# Nanobody design against the Clp protease adaptor ClpS

The target, ClpS from an Acidobacteriota bacterium: MTQTITRKEREDRSLEEKAPLFNVVLLNDDDHSYDYVIEMLQKIFCFSWQQAYDHAVEVDFTGRTILITCGLEEAQFARDQVHSYGVDHRIPHCRGSMSAIIEPAEPSAS

The starting nanobody, numbered sequentially along the chain: QVQLVESGGGSVQPGGSLRLSCVVSGYTLSNLRVGWFRQVPGKGLEWVSGIFPSSGGTYYADSVKGRFTISQDNAKNTVYLQMNSLKPEDTAMYYCAAKPSDGYTLSRYYYWGKGTQVTVSS

The two are predicted to dock like this:
Amino acid sequence: MTQTITRKEREDRSLEEKAPLFNVVLLNDDDHSYDYVIEMLQKIFCFSWQQAYDHAVEVDFTGRTILITCGLEEAQFARDQVHSYGVDHRIPHCRGSMSAIIEPAEPSAS
Amino acid sequence: QVQLVESGGGSVQPGGSLRLSCVVSGYTLSNLRVGWFRQVPGKGLEWVSGIFPSSGGTYYADSVKGRFTISQDNAKNTVYLQMNSLKPEDTAMYYCAAKPSDGYTLSRYYYWGKGTQVTVSS
């Protein structure tokens, strides 16, 4: 339990940032193992094993999973890291990395 | 080879219930992950619910949680979607879809039914 950021600090930061936000979305395929996805997500996003596993299940079940929501520059960097992670050597027909896309996040204001 | 046939669609008033069936042939249900998707004309496909074959674990989109229940009957090779407390926004063509499950590898949904229409209106 090492998180020290308070709810107020997160609210203040959110109110000050009016720039558009983007989702980094991992897309399903049939060329990668659960172990690959978990390892990749832990390395790129510093997710816990449980967070990475939950994402793997979601992408496998629904076809996609939102990994992070952030500014455009950070989203492009994250997408590029996914695209450069490499092949899953456990899967003989795997030819490369998984695919990620960037999409505008829905604003929550109404 | 593998065929999915949906049935049980129809018209109901808001608050009503329907039970959809997806009969699978040409493959053993215990080796498939089955999910329900829906599509409103002019919109993309929306995942609704899914079931793991081995654990029986069930999953739902937030929009249907508490109202829809997915289940399966391996003896009949059939997956069901019980839809309660139906709303006009649930109006859509409902598809069942399936993919092989080895428990280890991600996979796309390769097998799709032709769909069954659900219409909720007063």

All structures and binding effects here are model predictions, and experiments might show otherwise.

## CDR3 and the target's Asp60 region

By your estimate, do L106K and S107F together improve, impair or maintain binding? The binder's Leu106 lies against target Tyr34, Val37 and Asp60, with a backbone hydrogen bond to His32, while Ser107 makes backbone hydrogen bonds with Asn28, Asp29 and Asp60. They likely impair it severely, and the variant has no reliable placement. A charge in a partly greasy pocket or a ring in a tight turn could each be responsible.

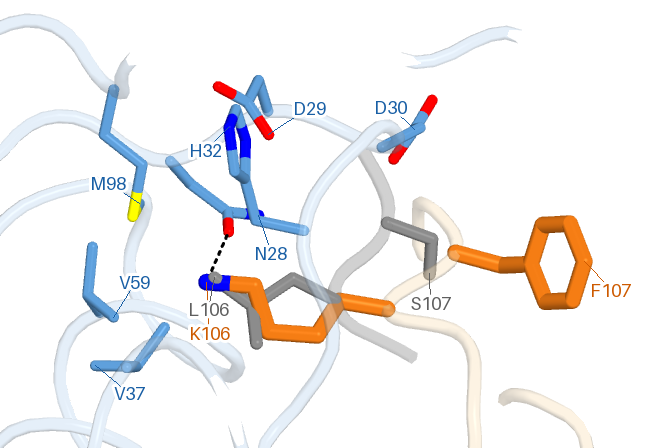
L106K and S107F near target Asn28, Asp29, His32 and Val37, with old side chains gray, new ones orange and target residues blue. These views use one predicted model apiece and draw its polar contacts as dashes; only those that persist from model to model count as bonds in the text.

Would T105S with L106V hurt the binder's grip? Besides shortening the same leucine, this trims Thr105, which only grazes target Asp30, His32, Ser33, Tyr34, Asp60 and Ile91. Yes, predicted binding is far weaker, with no convincing complex. Both substitutions remove a carbon and may loosen the fit, but this pair cannot separate their effects.

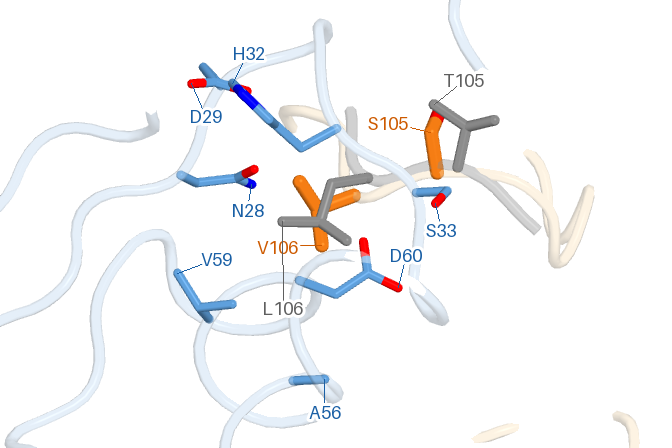
T105S and L106V near target His32, Ser33, Val59 and Asp60.

Would you expect K99R to destabilise the complex? The binder's Lys99 rests against target Asp60, forming a salt bridge and a hydrogen bond to its backbone. Yes, the complex is likely destabilised. Yet Arg99 keeps these interactions, Leu106 gains contact with target Asn28, and Ser107 gains a hydrogen bond to Asp30. The contacts do not explain the loss.

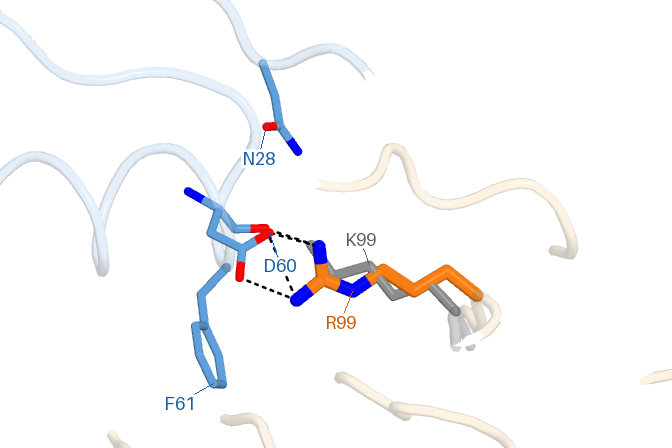
K99R beside target Asn28, Asp60 and Phe61.

Does T105I improve, impair or maintain binding? It replaces the small, polar threonine that skims the target around His32 and Ile91. It likely impairs binding. Ile105 settles against target Ile91, but this hydrophobic contact may not repay the added bulk and lost hydroxyl beside a mostly polar loop.

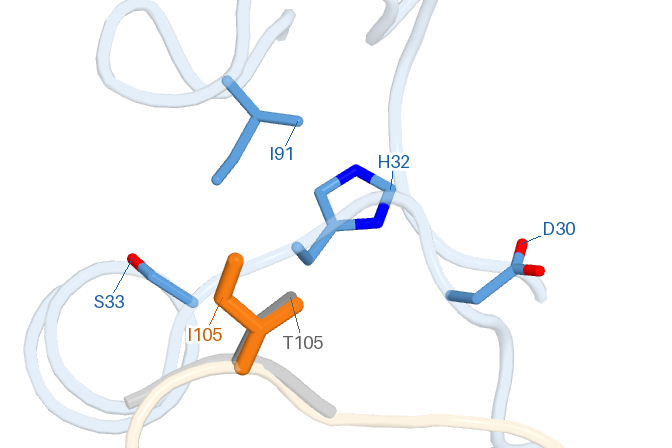
T105I among target Asp30, His32, Ser33 and Ile91.

## CDR2 and the middle of CDR3

Would F52R combined with T105I weaken the grip? The binder's Phe52, in CDR2, leans on target Val57 and Phe61, and Thr105 makes its light contacts as before. Yes, the variant is predicted to bind less well. Arg52 trades the hydrophobic contacts for a hydrogen bond to target Tyr53, and Ile105 again meets Ile91. Since T105I is unfavorable alone, we cannot pin the loss on the arginine.

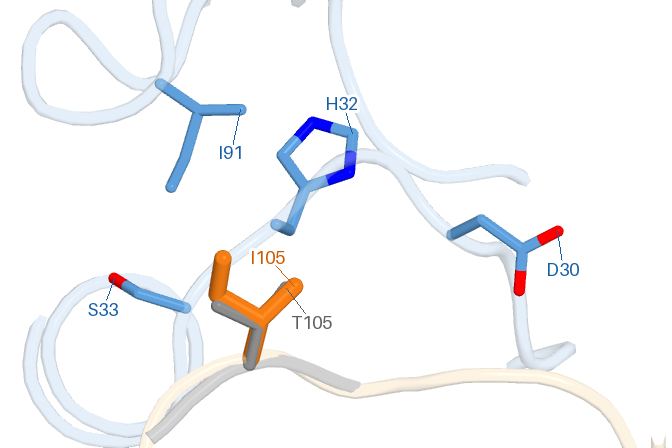
The T105I substitution of this pair, near target Asp30, His32, Ser33 and Ile91.

Should L106S destabilise the complex? This changes only the leucine held between target Tyr34, Val37 and Asp60. Yes, the predicted destabilisation is large, and no dependable binding arrangement emerges. Serine is small and polar, so it probably leaves the pocket unfilled and the loop without an anchor.

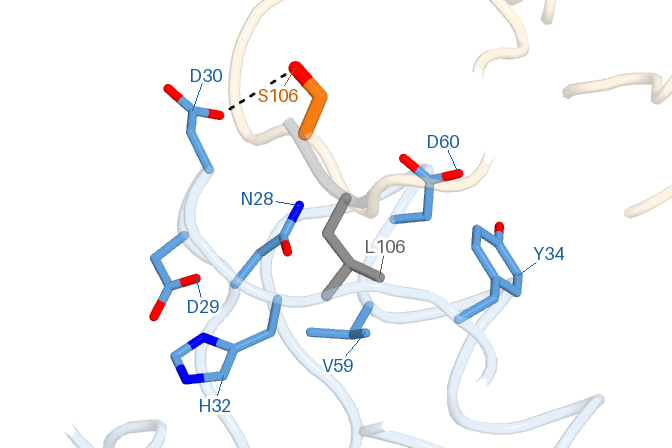
L106S near target His32, Tyr34, Val59 and Asp60.

What is your estimate for G103P: better binding, worse or the same? The binder's Gly103, in CDR3, has no lasting contact with the target. Binding likely improves, and this variant becomes the template. Pro103 only brushes target Tyr34, so direct contact explains little. Proline restricts the backbone far more than glycine does, and may hold the loop nearer its bound shape.

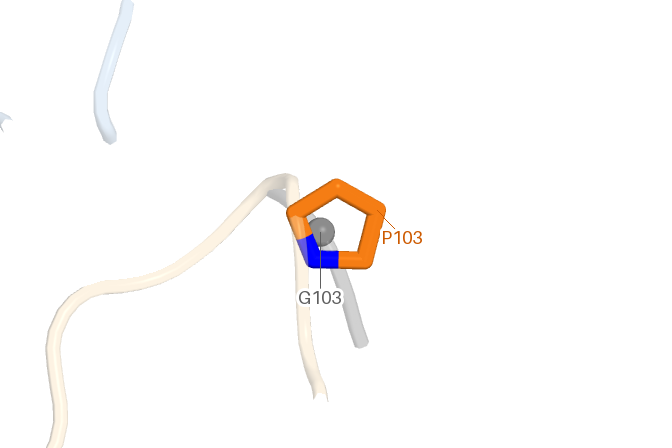
G103P, with no target residue close enough to be drawn.

Would Y104S with R108H hurt the template's grip? The binder's Tyr104 shares a backbone hydrogen bond with target Tyr34. Arg108 lies along Asp29 and Asp30, holding the latter through a backbone hydrogen bond and a salt bridge. Yes, binding is expected to weaken. Ser104 and His108 preserve the backbone bonds, and His108 still touches both aspartates, but the salt bridge disappears. A mostly neutral histidine plausibly suits this acidic patch less well, though losing the tyrosine ring may also matter.

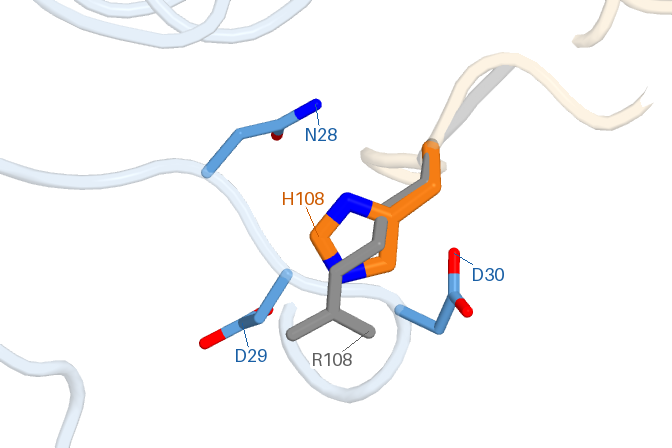
The R108H substitution beside target Asn28, Asp29 and Asp30.

Would you expect L106F to make the complex less stable? It puts an aromatic ring where leucine meets target Tyr34, Val37 and Asp60. Yes, the complex is likely destabilised. Phe106 keeps those contacts and the backbone bond to His32, and also reaches target Ala56, Val59 and Met98. Touching more of the target need not mean fitting it better, and the rigid ring may crowd the pocket.

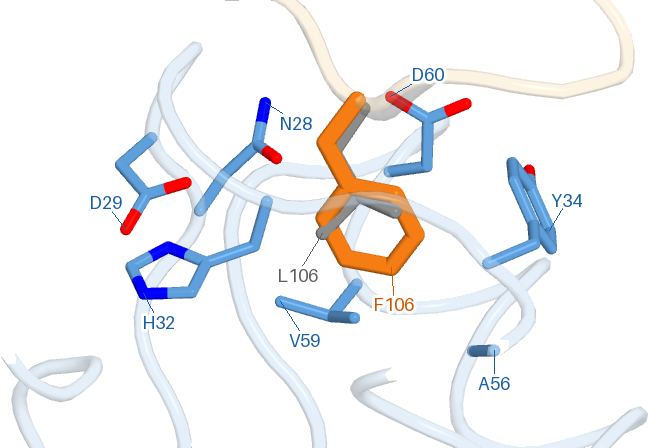
L106F among target His32, Tyr34, Ala56, Val59 and Asp60.

## Around target Asp30, Tyr34 and Phe61

Do Y59G and Y110R together improve, impair or maintain binding? The binder's Tyr59, in CDR2, rests on target Phe61, while Tyr110, in CDR3, touches and hydrogen-bonds to Asp30. They likely improve it, and both are carried into the template. Gly59 gives up the Phe61 contact, and Arg110 forms a salt bridge with Asp30. Another positive charge at the acidic patch is an appealing explanation, but neither substitution is tested alone.

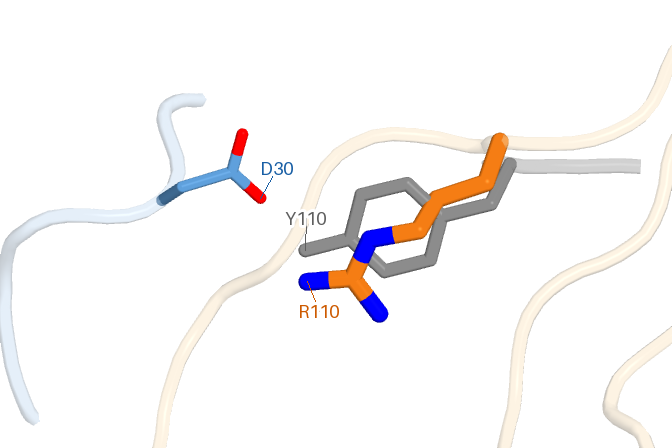
The Y110R substitution beside target Asp30.

Would L106Y loosen the binder's hold? Here tyrosine replaces the leucine lodged against target Tyr34, Val37 and Asp60. Yes, predicted binding drops sharply, and the variant finds no trustworthy position. Tyrosine is phenylalanine with an added hydroxyl, which may worsen the crowding and bury a polar group without a partner.

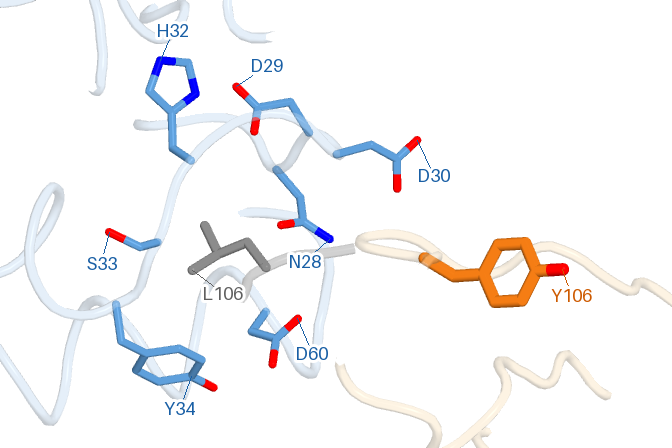
L106Y overlaid on the template's pose, near target His32, Ser33, Tyr34 and Asp60.

Would you expect P53W to destabilise the complex? The binder's Pro53, in CDR2, makes no consistent contact with the target. No, stability likely stays about the same, and the template is kept. Trp53 finds no steady partner either, which suggests that even a large side chain here stays out of the interface.

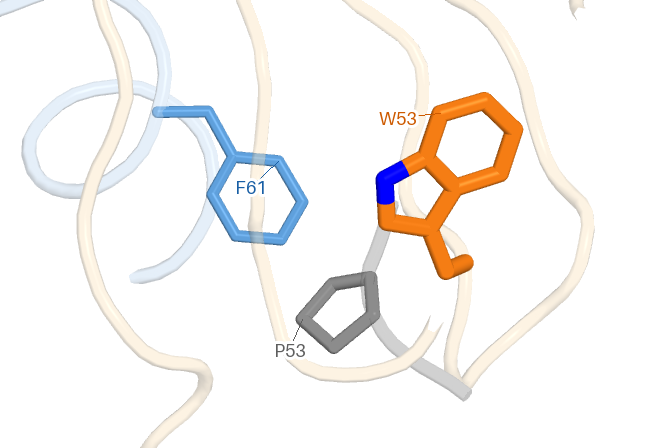
P53W, with target Phe61 nearby.

How would you judge Y109W: does it improve, impair or maintain binding? The binder's Tyr109 sits against target Phe61 and hydrogen-bonds to its backbone. It likely impairs binding. Trp109 retains both interactions, so the contacts give no clear reason. Its larger ring may make them with poorer geometry.

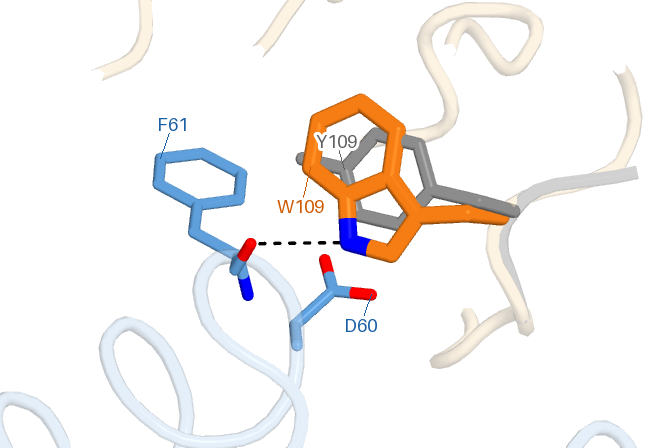
Y109W beside target Asp60 and Phe61.

Would P103D with Y109D hurt the grip? The binder's Pro103 lightly touches target Tyr34, and Tyr109 supplies the ring contact and hydrogen bond at Phe61. Yes, binding is predicted to be much weaker, with no credible docking. The variant brings negative charges toward a surface bearing Asp29, Asp30 and Asp60, while removing both the proline's restraint and the tyrosine's ring. Any of these could contribute.

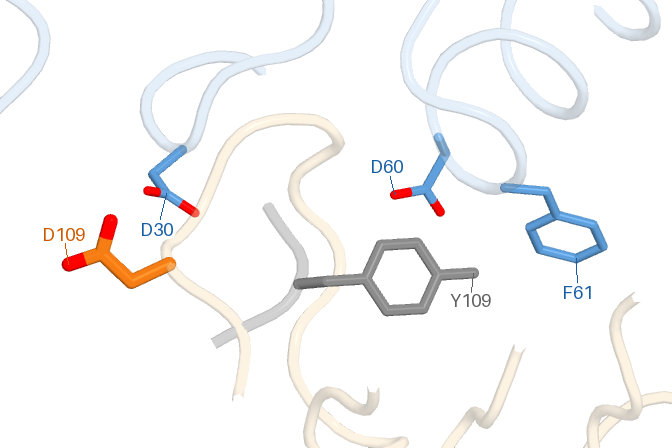
The Y109D substitution overlaid on the template's pose, near target Asp30, Asp60 and Phe61.

Would L106V on its own destabilise the complex? Valine is hydrophobic like the leucine that meets target Tyr34, Val37 and Asp60, but shorter. Yes, the complex is likely destabilised by a wide margin. Val106 keeps the His32 backbone bond and touches target Tyr34, Val59 and Asp60, but no longer reaches Val37. Ser107 also loses its backbone bond to target Asp29, and Arg108 its salt bridge to Asp30. Leucine's reach and shape appear to position the neighboring loop residues too.

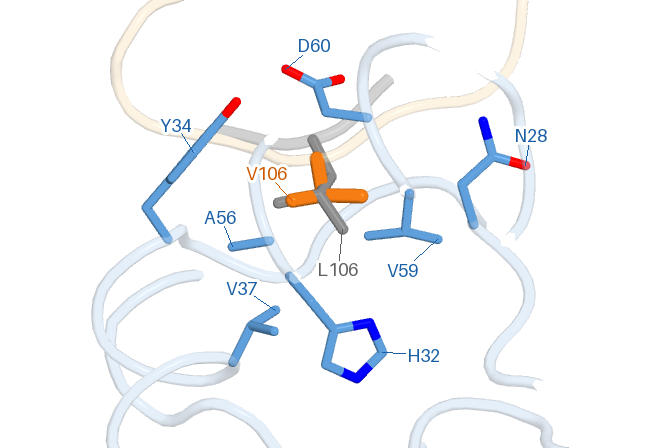
L106V among target His32, Tyr34, Val37, Val59 and Asp60.

Do you estimate that F52V with P103F improves, impairs or maintains binding? In the template, Phe52 contacts target Phe61 and Pro103 grazes Tyr34. The pair likely impairs it greatly, leaving the binder's placement unresolved. Valine removes an aromatic partner for Phe61, and phenylalanine may free the backbone that proline restrained, but their shares of the loss are unknown.

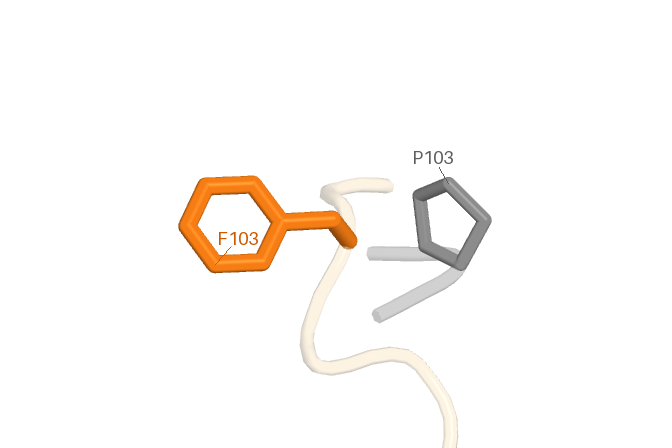
The P103F substitution overlaid on the template's pose, with no target residue close enough to be drawn.

## The whole interface

The best design carries Y59G, G103P and Y110R. Its interface is modelled with confidence, and it is predicted to bind far better than the starting nanobody.

Its sequence is: QVQLVESGGGSVQPGGSLRLSCVVSGYTLSNLRVGWFRQVPGKGLEWVSGIFPSSGGTGYADSVKGRFTISQDNAKNTVYLQMNSLKPEDTAMYYCAAKPSDPYTLSRYRYWGKGTQVTVSS

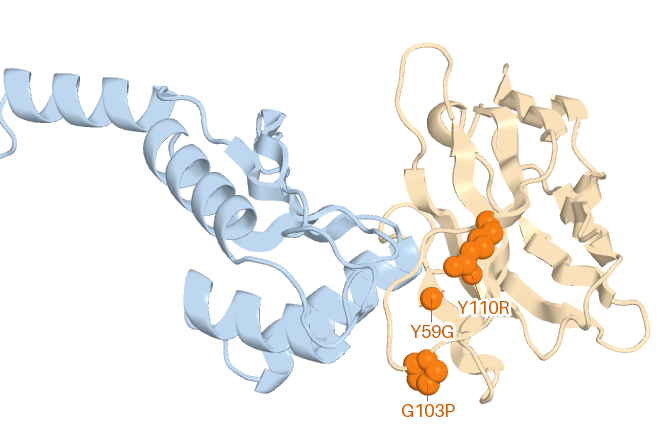
The final complex, with the target pale blue, the binder pale orange and side chains that differ from the start as orange spheres.

What does this target want from a binder? Above all, the predictions favor leucine at binder position 106, against target Tyr34, Val37 and Asp60. Every shorter, polar or aromatic replacement tried alone does worse. Around it, binder residues 104 and 106 to 108 make backbone hydrogen bonds along the target's Asn28 to Tyr34 stretch. The favored loop keeps small residues at Thr105 and Ser107 and has proline rather than glycine at 103.

The predictions also favor positive side chains facing the target's aspartates: Arg33 and Lys99 at Asp60, and Arg108 and Arg110 at Asp30. Shape seems to matter as well as charge, since lysine outperforms arginine at 99. Target Phe61 is met by the binder's Phe52, Tyr109 and Arg33, with Trp47 against neighboring Thr62. The binder's Tyr59 can be given up, at least alongside Y110R, and position 53 tolerates tryptophan without benefit.

The predictions argue against extra bulk at 105, 106 and 109, even where it preserves or adds contacts. Less certainly, since the evidence comes from paired substitutions, they argue against acidic residues at 103 and 109 and against giving up the ring at 52 or the charge at 108.